# Reshaping a minibinder for an ACT domain-containing protein

The surface this binder covers is a set of β-strands and their connecting loops, where aromatic and aliphatic side chains lie among small polar and acidic ones. It belongs to an ACT domain-containing protein from Nautiliaceae, and the sequence shown may be just one domain of that protein.

Target: MKQISVFLERKKGRLKEITQSLAKEGVNIKAITLVESSEFGILRMLTEDIAKACEAIEKNGFSLTLSDILVVEVDDEIGAFNKIVSVLSENDIDINYCYTVNSDKKGAFAFKVSDLNRAKNLLKGFRVY

Starting minibinder, 65 residues: ELENIQLFPLYKKPKKRFVIELDENGKTKYYSADKDGKIYKDIYGKPPSKKTLKVLKKFIKEELQ

Each mutant is compared with the parent sequence, meaning the best design up to that point. All structures here are computational predictions, and the outcomes are calculated from their interfaces rather than measured.

## Y11N

The Y11N mutant scores above the starting design. Tyr11, in a binder loop, lies against the target's Glu9, whereas asparagine only grazes it. A lighter contact does not itself explain the gain, though a small polar group may suit this acidic spot better than a bulky ring. Asn11 is carried forward.

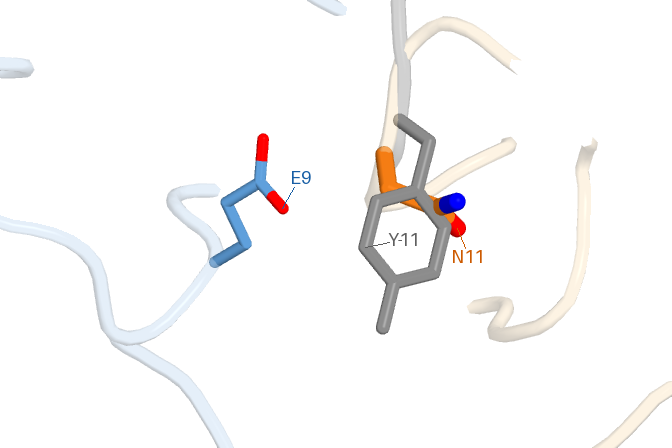
Y11N beside target Glu9, with the old side chain in gray, the new one in orange and the target in blue. In every panel, a dashed line is a polar contact in that particular model; a bond that most other predictions lack is treated as absent in the text.

## K27R/S32A

Together, K27R and S32A have a positive predicted effect. Both sit in the binder's third strand. Lys27 hardly reaches the target's Asp94 and Asn96, but arginine forms a salt bridge with the first and a hydrogen bond with the second, as its broad guanidinium group is well suited to do. Ala32 keeps serine's contact with target Phe40 and adds one with target Glu39.

Either change could be responsible, and both join the parent sequence.

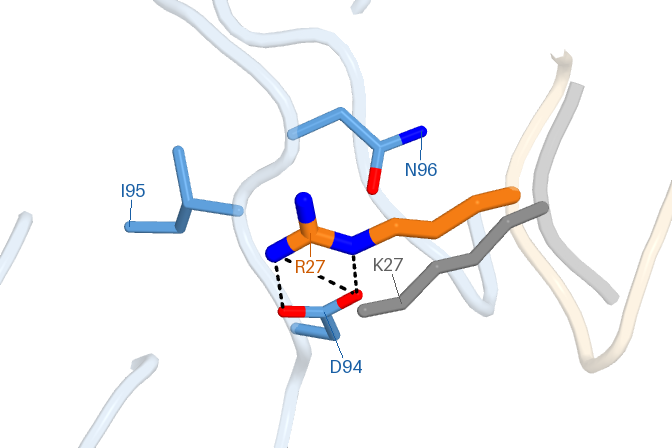
K27R with target Asp94, Ile95 and Asn96.

## Y30F

Y30F scores far below the parent sequence. From the binder's third strand, Tyr30 rests on a hydrophobic patch made by the target's Phe7, Phe40 and Ile42. With phenylalanine, the binder cannot be placed reliably, so there are no new contacts to interpret. Since only a hydroxyl is removed, a polar group on this ring may matter.

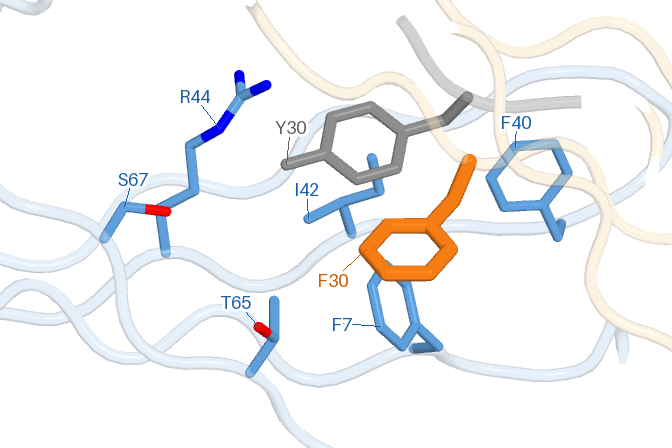
Y30F laid onto the parent's pose, with target residues including Phe7, Phe40, Ile42 and Arg44.

## V19M

The predicted effect of V19M is strongly negative. Val19, in the binder's second strand, touches target Phe7 and Phe40. Methionine keeps both and reaches target Ile42 too, but the binder's Leu10 loses contact with target Leu8 and Glu9. The longer side chain may gain its reach by disturbing the fit nearby.

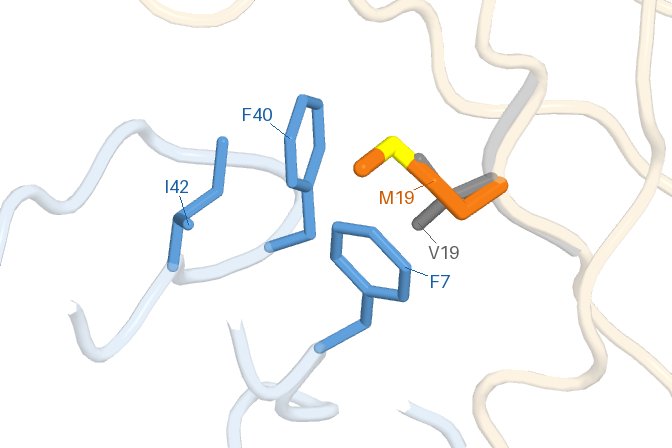
V19M with target Phe7, Phe40 and Ile42.

## Y30H

With Y30H, the design scores above the parent sequence. Histidine meets the same target residues as tyrosine: Phe7, Phe40 and Ile42. Its ring is smaller and, unlike phenylalanine's, has polar atoms, so a compact, partly polar ring plausibly suits this site. His30 is kept.

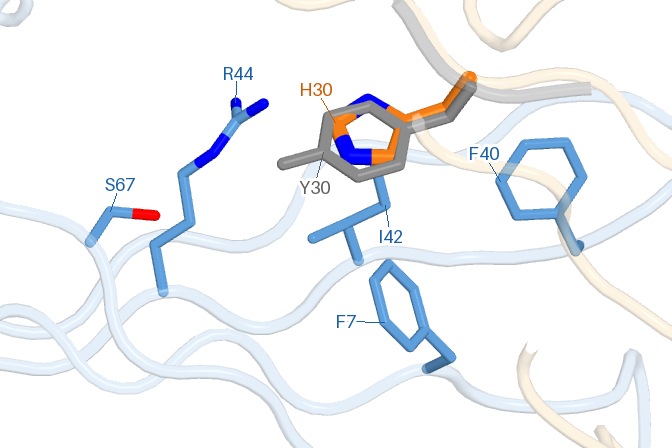
Y30H with target Phe7, Phe40, Ile42, Arg44 and Ser67.

## K12D

Reversing a charge with K12D has a negative predicted effect. The binder's loop residue Lys12 forms a salt bridge with target Glu17 and touches Gly61, although it also lies near the target's positive Arg14. Aspartate gives these up and merely brushes target Glu9, another acid.

Elsewhere, binder Phe8 gains contact with target Leu64 and binder Arg17 hydrogen-bonds to the backbone of target Glu39, while binder Leu10 loses target Phe40. The additions apparently do not make up for the losses.

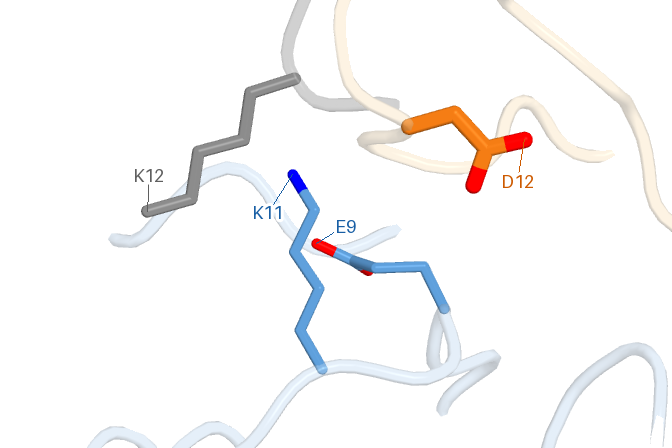
K12D near target Glu9 and Lys11, with the old binder laid onto the new pose.

## K38N

K38N scores about level with the parent sequence. Neither side chain at this binder loop position makes a lasting contact with the target, which fits the neutral result. Lys38 stays.

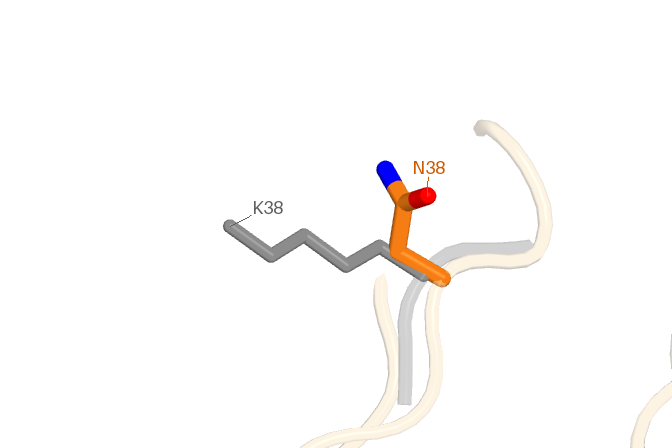
K38N, with no target residue close enough to draw.

## I43H

The I43H mutant scores below the parent sequence. Ile43 reaches from a binder loop to the target's Val35, Glu36, Phe40, Gly41 and Ile42. Histidine instead lies against target Ser38 and makes a backbone hydrogen bond to it, while binder Asp42 gains hydrogen bonds to the same serine and a contact with target Ser37. These polar interactions seem a poor trade for isoleucine's hydrophobic packing.

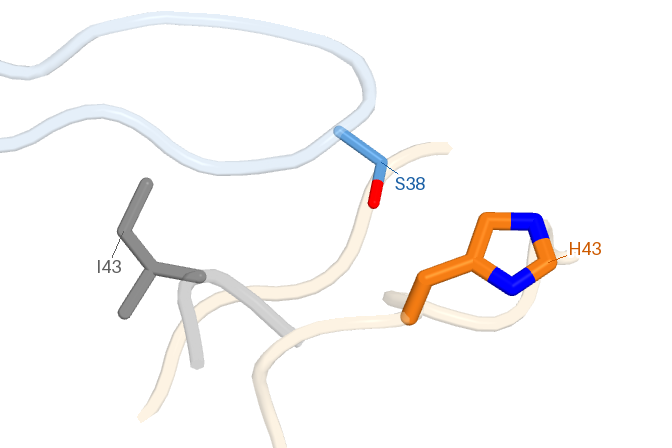
I43H beside target Ser38, with the old binder laid onto the new pose.

## R27N/I43N

Combining R27N and I43N has a large negative predicted effect. Binder Asn27 loses arginine's salt bridge with target Asp94 and only skims that residue, Asn96 and Ser114. Binder Asn43 still touches target Phe40 and Ile42 but lets go of Val35, Glu36 and Gly41. Two parts of the interface thin out at once, so the cost cannot be assigned to either.

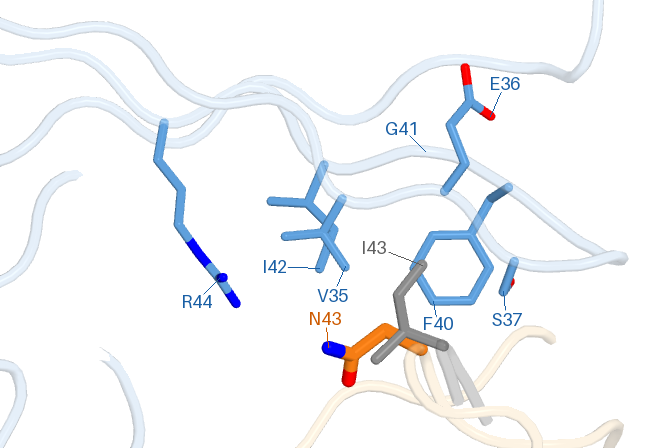
I43N with target residues including Val35, Glu36, Phe40, Gly41 and Ile42.

## A32I

A32I scores below the parent sequence. On the binder's third strand, isoleucine touches target Glu39 and Phe40 just as alanine does. Around it, binder Asn11 gains a hydrogen bond to target Glu9, binder Ile43 gains a backbone hydrogen bond to target Ser37, and binder Tyr40 loses target Glu39. The extra bulk may force its surroundings to adjust, although the contacts give no clear cause.

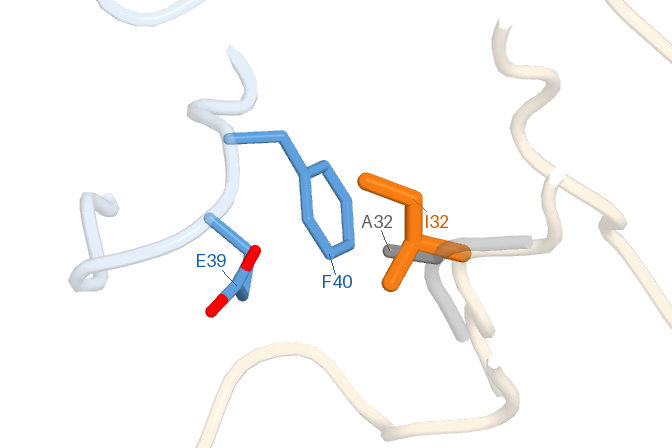
A32I with target Glu39 and Phe40.

## K12Y

For K12Y, the predicted effect is negative. Tyrosine settles against target Glu9, replacing lysine's salt bridge with target Glu17 and its contact with Gly61. An acid and an aromatic ring both fall short in this binder loop, suggesting that lysine's positive charge or flexible reach is useful.

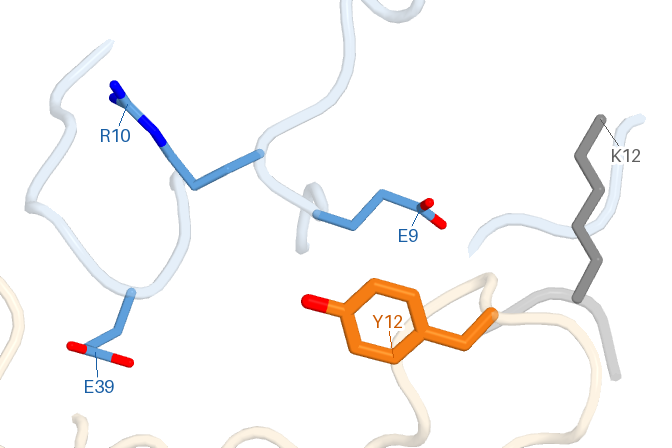
K12Y near target Glu9, Arg10 and Glu39, with the old binder laid onto the new pose.

## V19L

The V19L mutant scores far below the parent sequence. Leucine touches target Phe7 and Phe40, as valine does, so the contacts leave the drop unexplained. Taken with V19M, it suggests that this binder position has little spare room, or benefits from valine's β-branched shape, which favors strands.

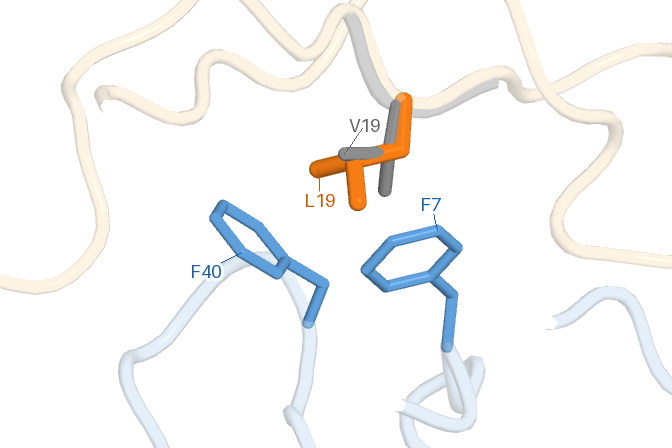
V19L with target Phe7 and Phe40.

## P9L/I43D

Pairing P9L with I43D gives a strongly negative predicted effect. In the parent sequence, Pro9 of the binder's first strand makes a backbone hydrogen bond to target Ser63, and Ile43 covers the patch around target Phe40. Neither replacement keeps a stable contact, and the binder sits differently on the target. Burying aspartate against hydrophobic residues would probably be costly, but its share cannot be separated from that of P9L.

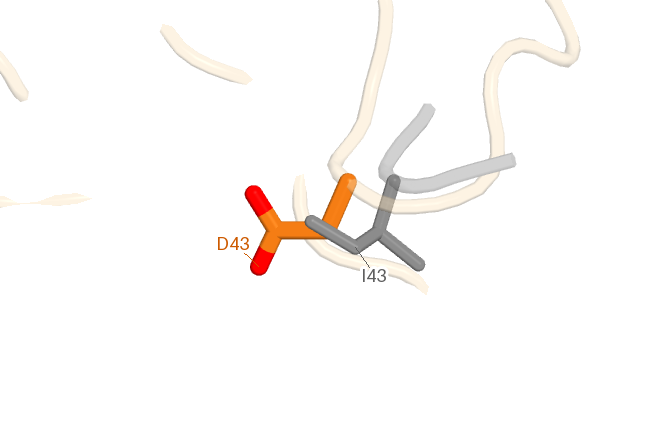
I43D with the old binder laid onto the new pose and no target residue close enough to draw.

## K41S/T52D

K41S/T52D leaves the prediction essentially unchanged. The binder's loop residue Lys41 has only glancing contact with target Glu39 and Phe40, and serine still grazes Phe40. Position 52, in the binder's helix, has no consistent target contact with either side chain. Neither change is kept.

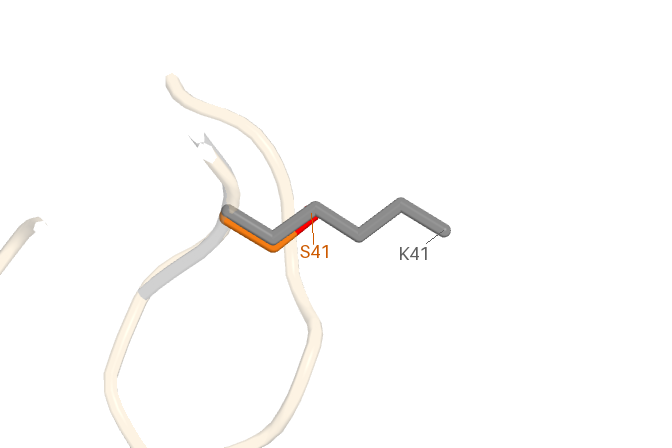
K41S, with no target residue near enough to show.

## Y40G

Y40G scores above the parent sequence. The binder's Tyr40 leans on target Glu39 from a loop, and glycine scarcely reaches it. The reduced contact does not account for the improvement. Removing the ring, or allowing more backbone freedom, may help the loop settle against the target. Gly40 is carried forward.

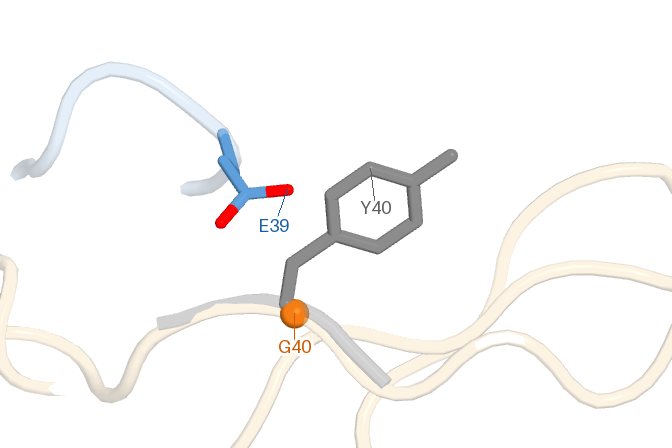
Y40G beside target Glu39.

## K46I

The predicted effect of K46I is strongly negative. Lys46 sits in a binder loop with no lasting target contact, yet the mutant yields no trustworthy arrangement of the complex. No lost lysine contact explains this. A branched hydrophobic residue might alter the loop near binder Ile43.

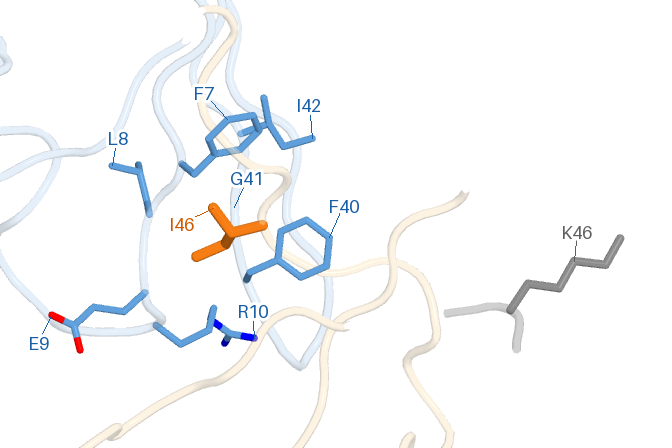
K46I laid onto the parent's pose, with target residues including Phe7, Glu9, Phe40 and Ile42.

## L22V

With L22V, the design scores about the same as the parent sequence. Neither residue engages the target steadily from this spot in the binder's second strand, and the smaller side chain appears to be tolerated. Leu22 remains.

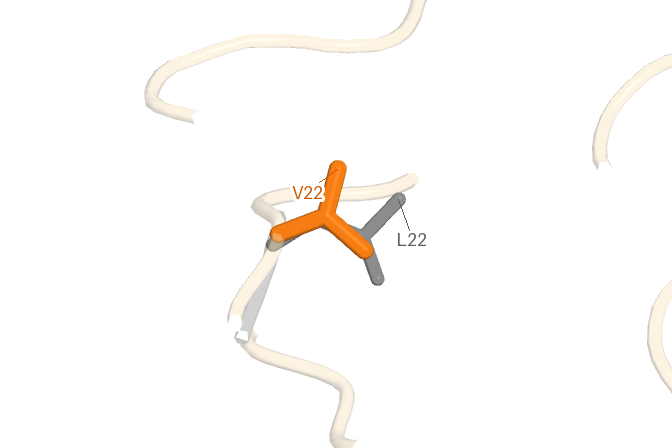
L22V, with no target residue within drawing range.

## H30Y

Restoring tyrosine with H30Y gives a mutant that scores far below the parent sequence. Binder His30 lies against target Phe7, Phe40 and Ile42, while the tyrosine version cannot be positioned with confidence.

Tyr30 does reach that patch in an earlier parent, which differs from this mutant only in having tyrosine rather than glycine at binder position 40. What position 30 tolerates therefore seems to depend on the rest of the binder, and a polar ring alone is not enough.

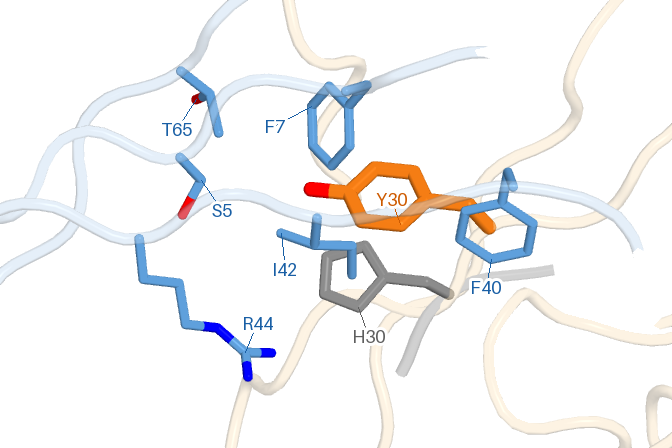
H30Y laid onto the parent's pose, with target residues including Phe7, Phe40, Ile42 and Arg44.

## K51E

K51E has a roughly neutral predicted effect. Neither lysine nor glutamate holds a contact with the target from this position in the binder's helix, so the charge reversal probably goes unfelt at the interface. It is not kept.

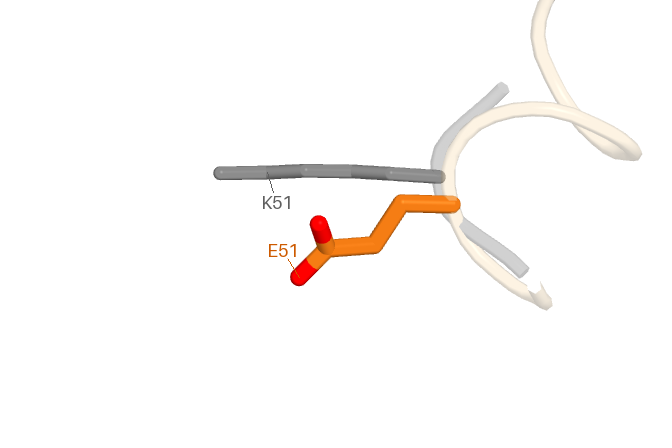
K51E, with no target residue close enough to appear.

## The final design: Y11N/K27R/Y30H/S32A/Y40G

The best design overall is the one produced by the Y40G step. It scores far above the starting design, and its interface is predicted with confidence.

Final sequence: ELENIQLFPLNKKPKKRFVIELDENGRTKHYAADKDGKIGKDIYGKPPSKKTLKVLKKFIKEELQ

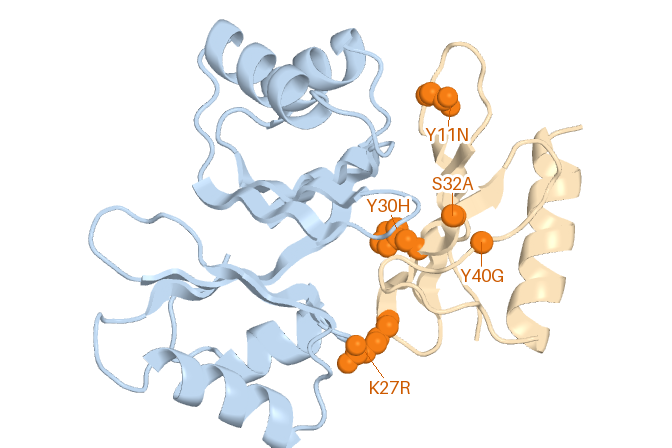
The whole final complex, with the target in pale blue, the binder in pale orange and the side chains that differ from the start as orange spheres.

## What this target wants from a binder

The predictions favor a close fit over the target's Phe7, Phe40 and Ile42, a patch covered by the binder's Phe8, Leu10, Val19, His30, Ala32 and Ile43. Among the side chains tried, they prefer compact valine at 19, a small polar ring at 30, little bulk at 32 and hydrophobic isoleucine at 43. Phe8 and Leu10 are never varied, so their importance is inferred from contacts alone.

Around that patch, the favored design has a salt bridge from binder Arg27 to target Asp94, and backbone hydrogen bonds from binder Pro9 and Lys41 to target Ser63 and Glu39, respectively. Lysine is preferred at binder position 12, although in the final model it retains only its contact with target Gly61. At binder loop positions 11 and 40, asparagine and glycine score above tyrosine despite touching the target less.

The predictions argue against larger side chains at binder positions 19 and 32, phenylalanine or tyrosine at 30, polar residues at 43 and isoleucine at 46. Added bulk or extra hydrogen bonds are no guarantee of better predicted binding, especially where they displace existing hydrophobic contacts.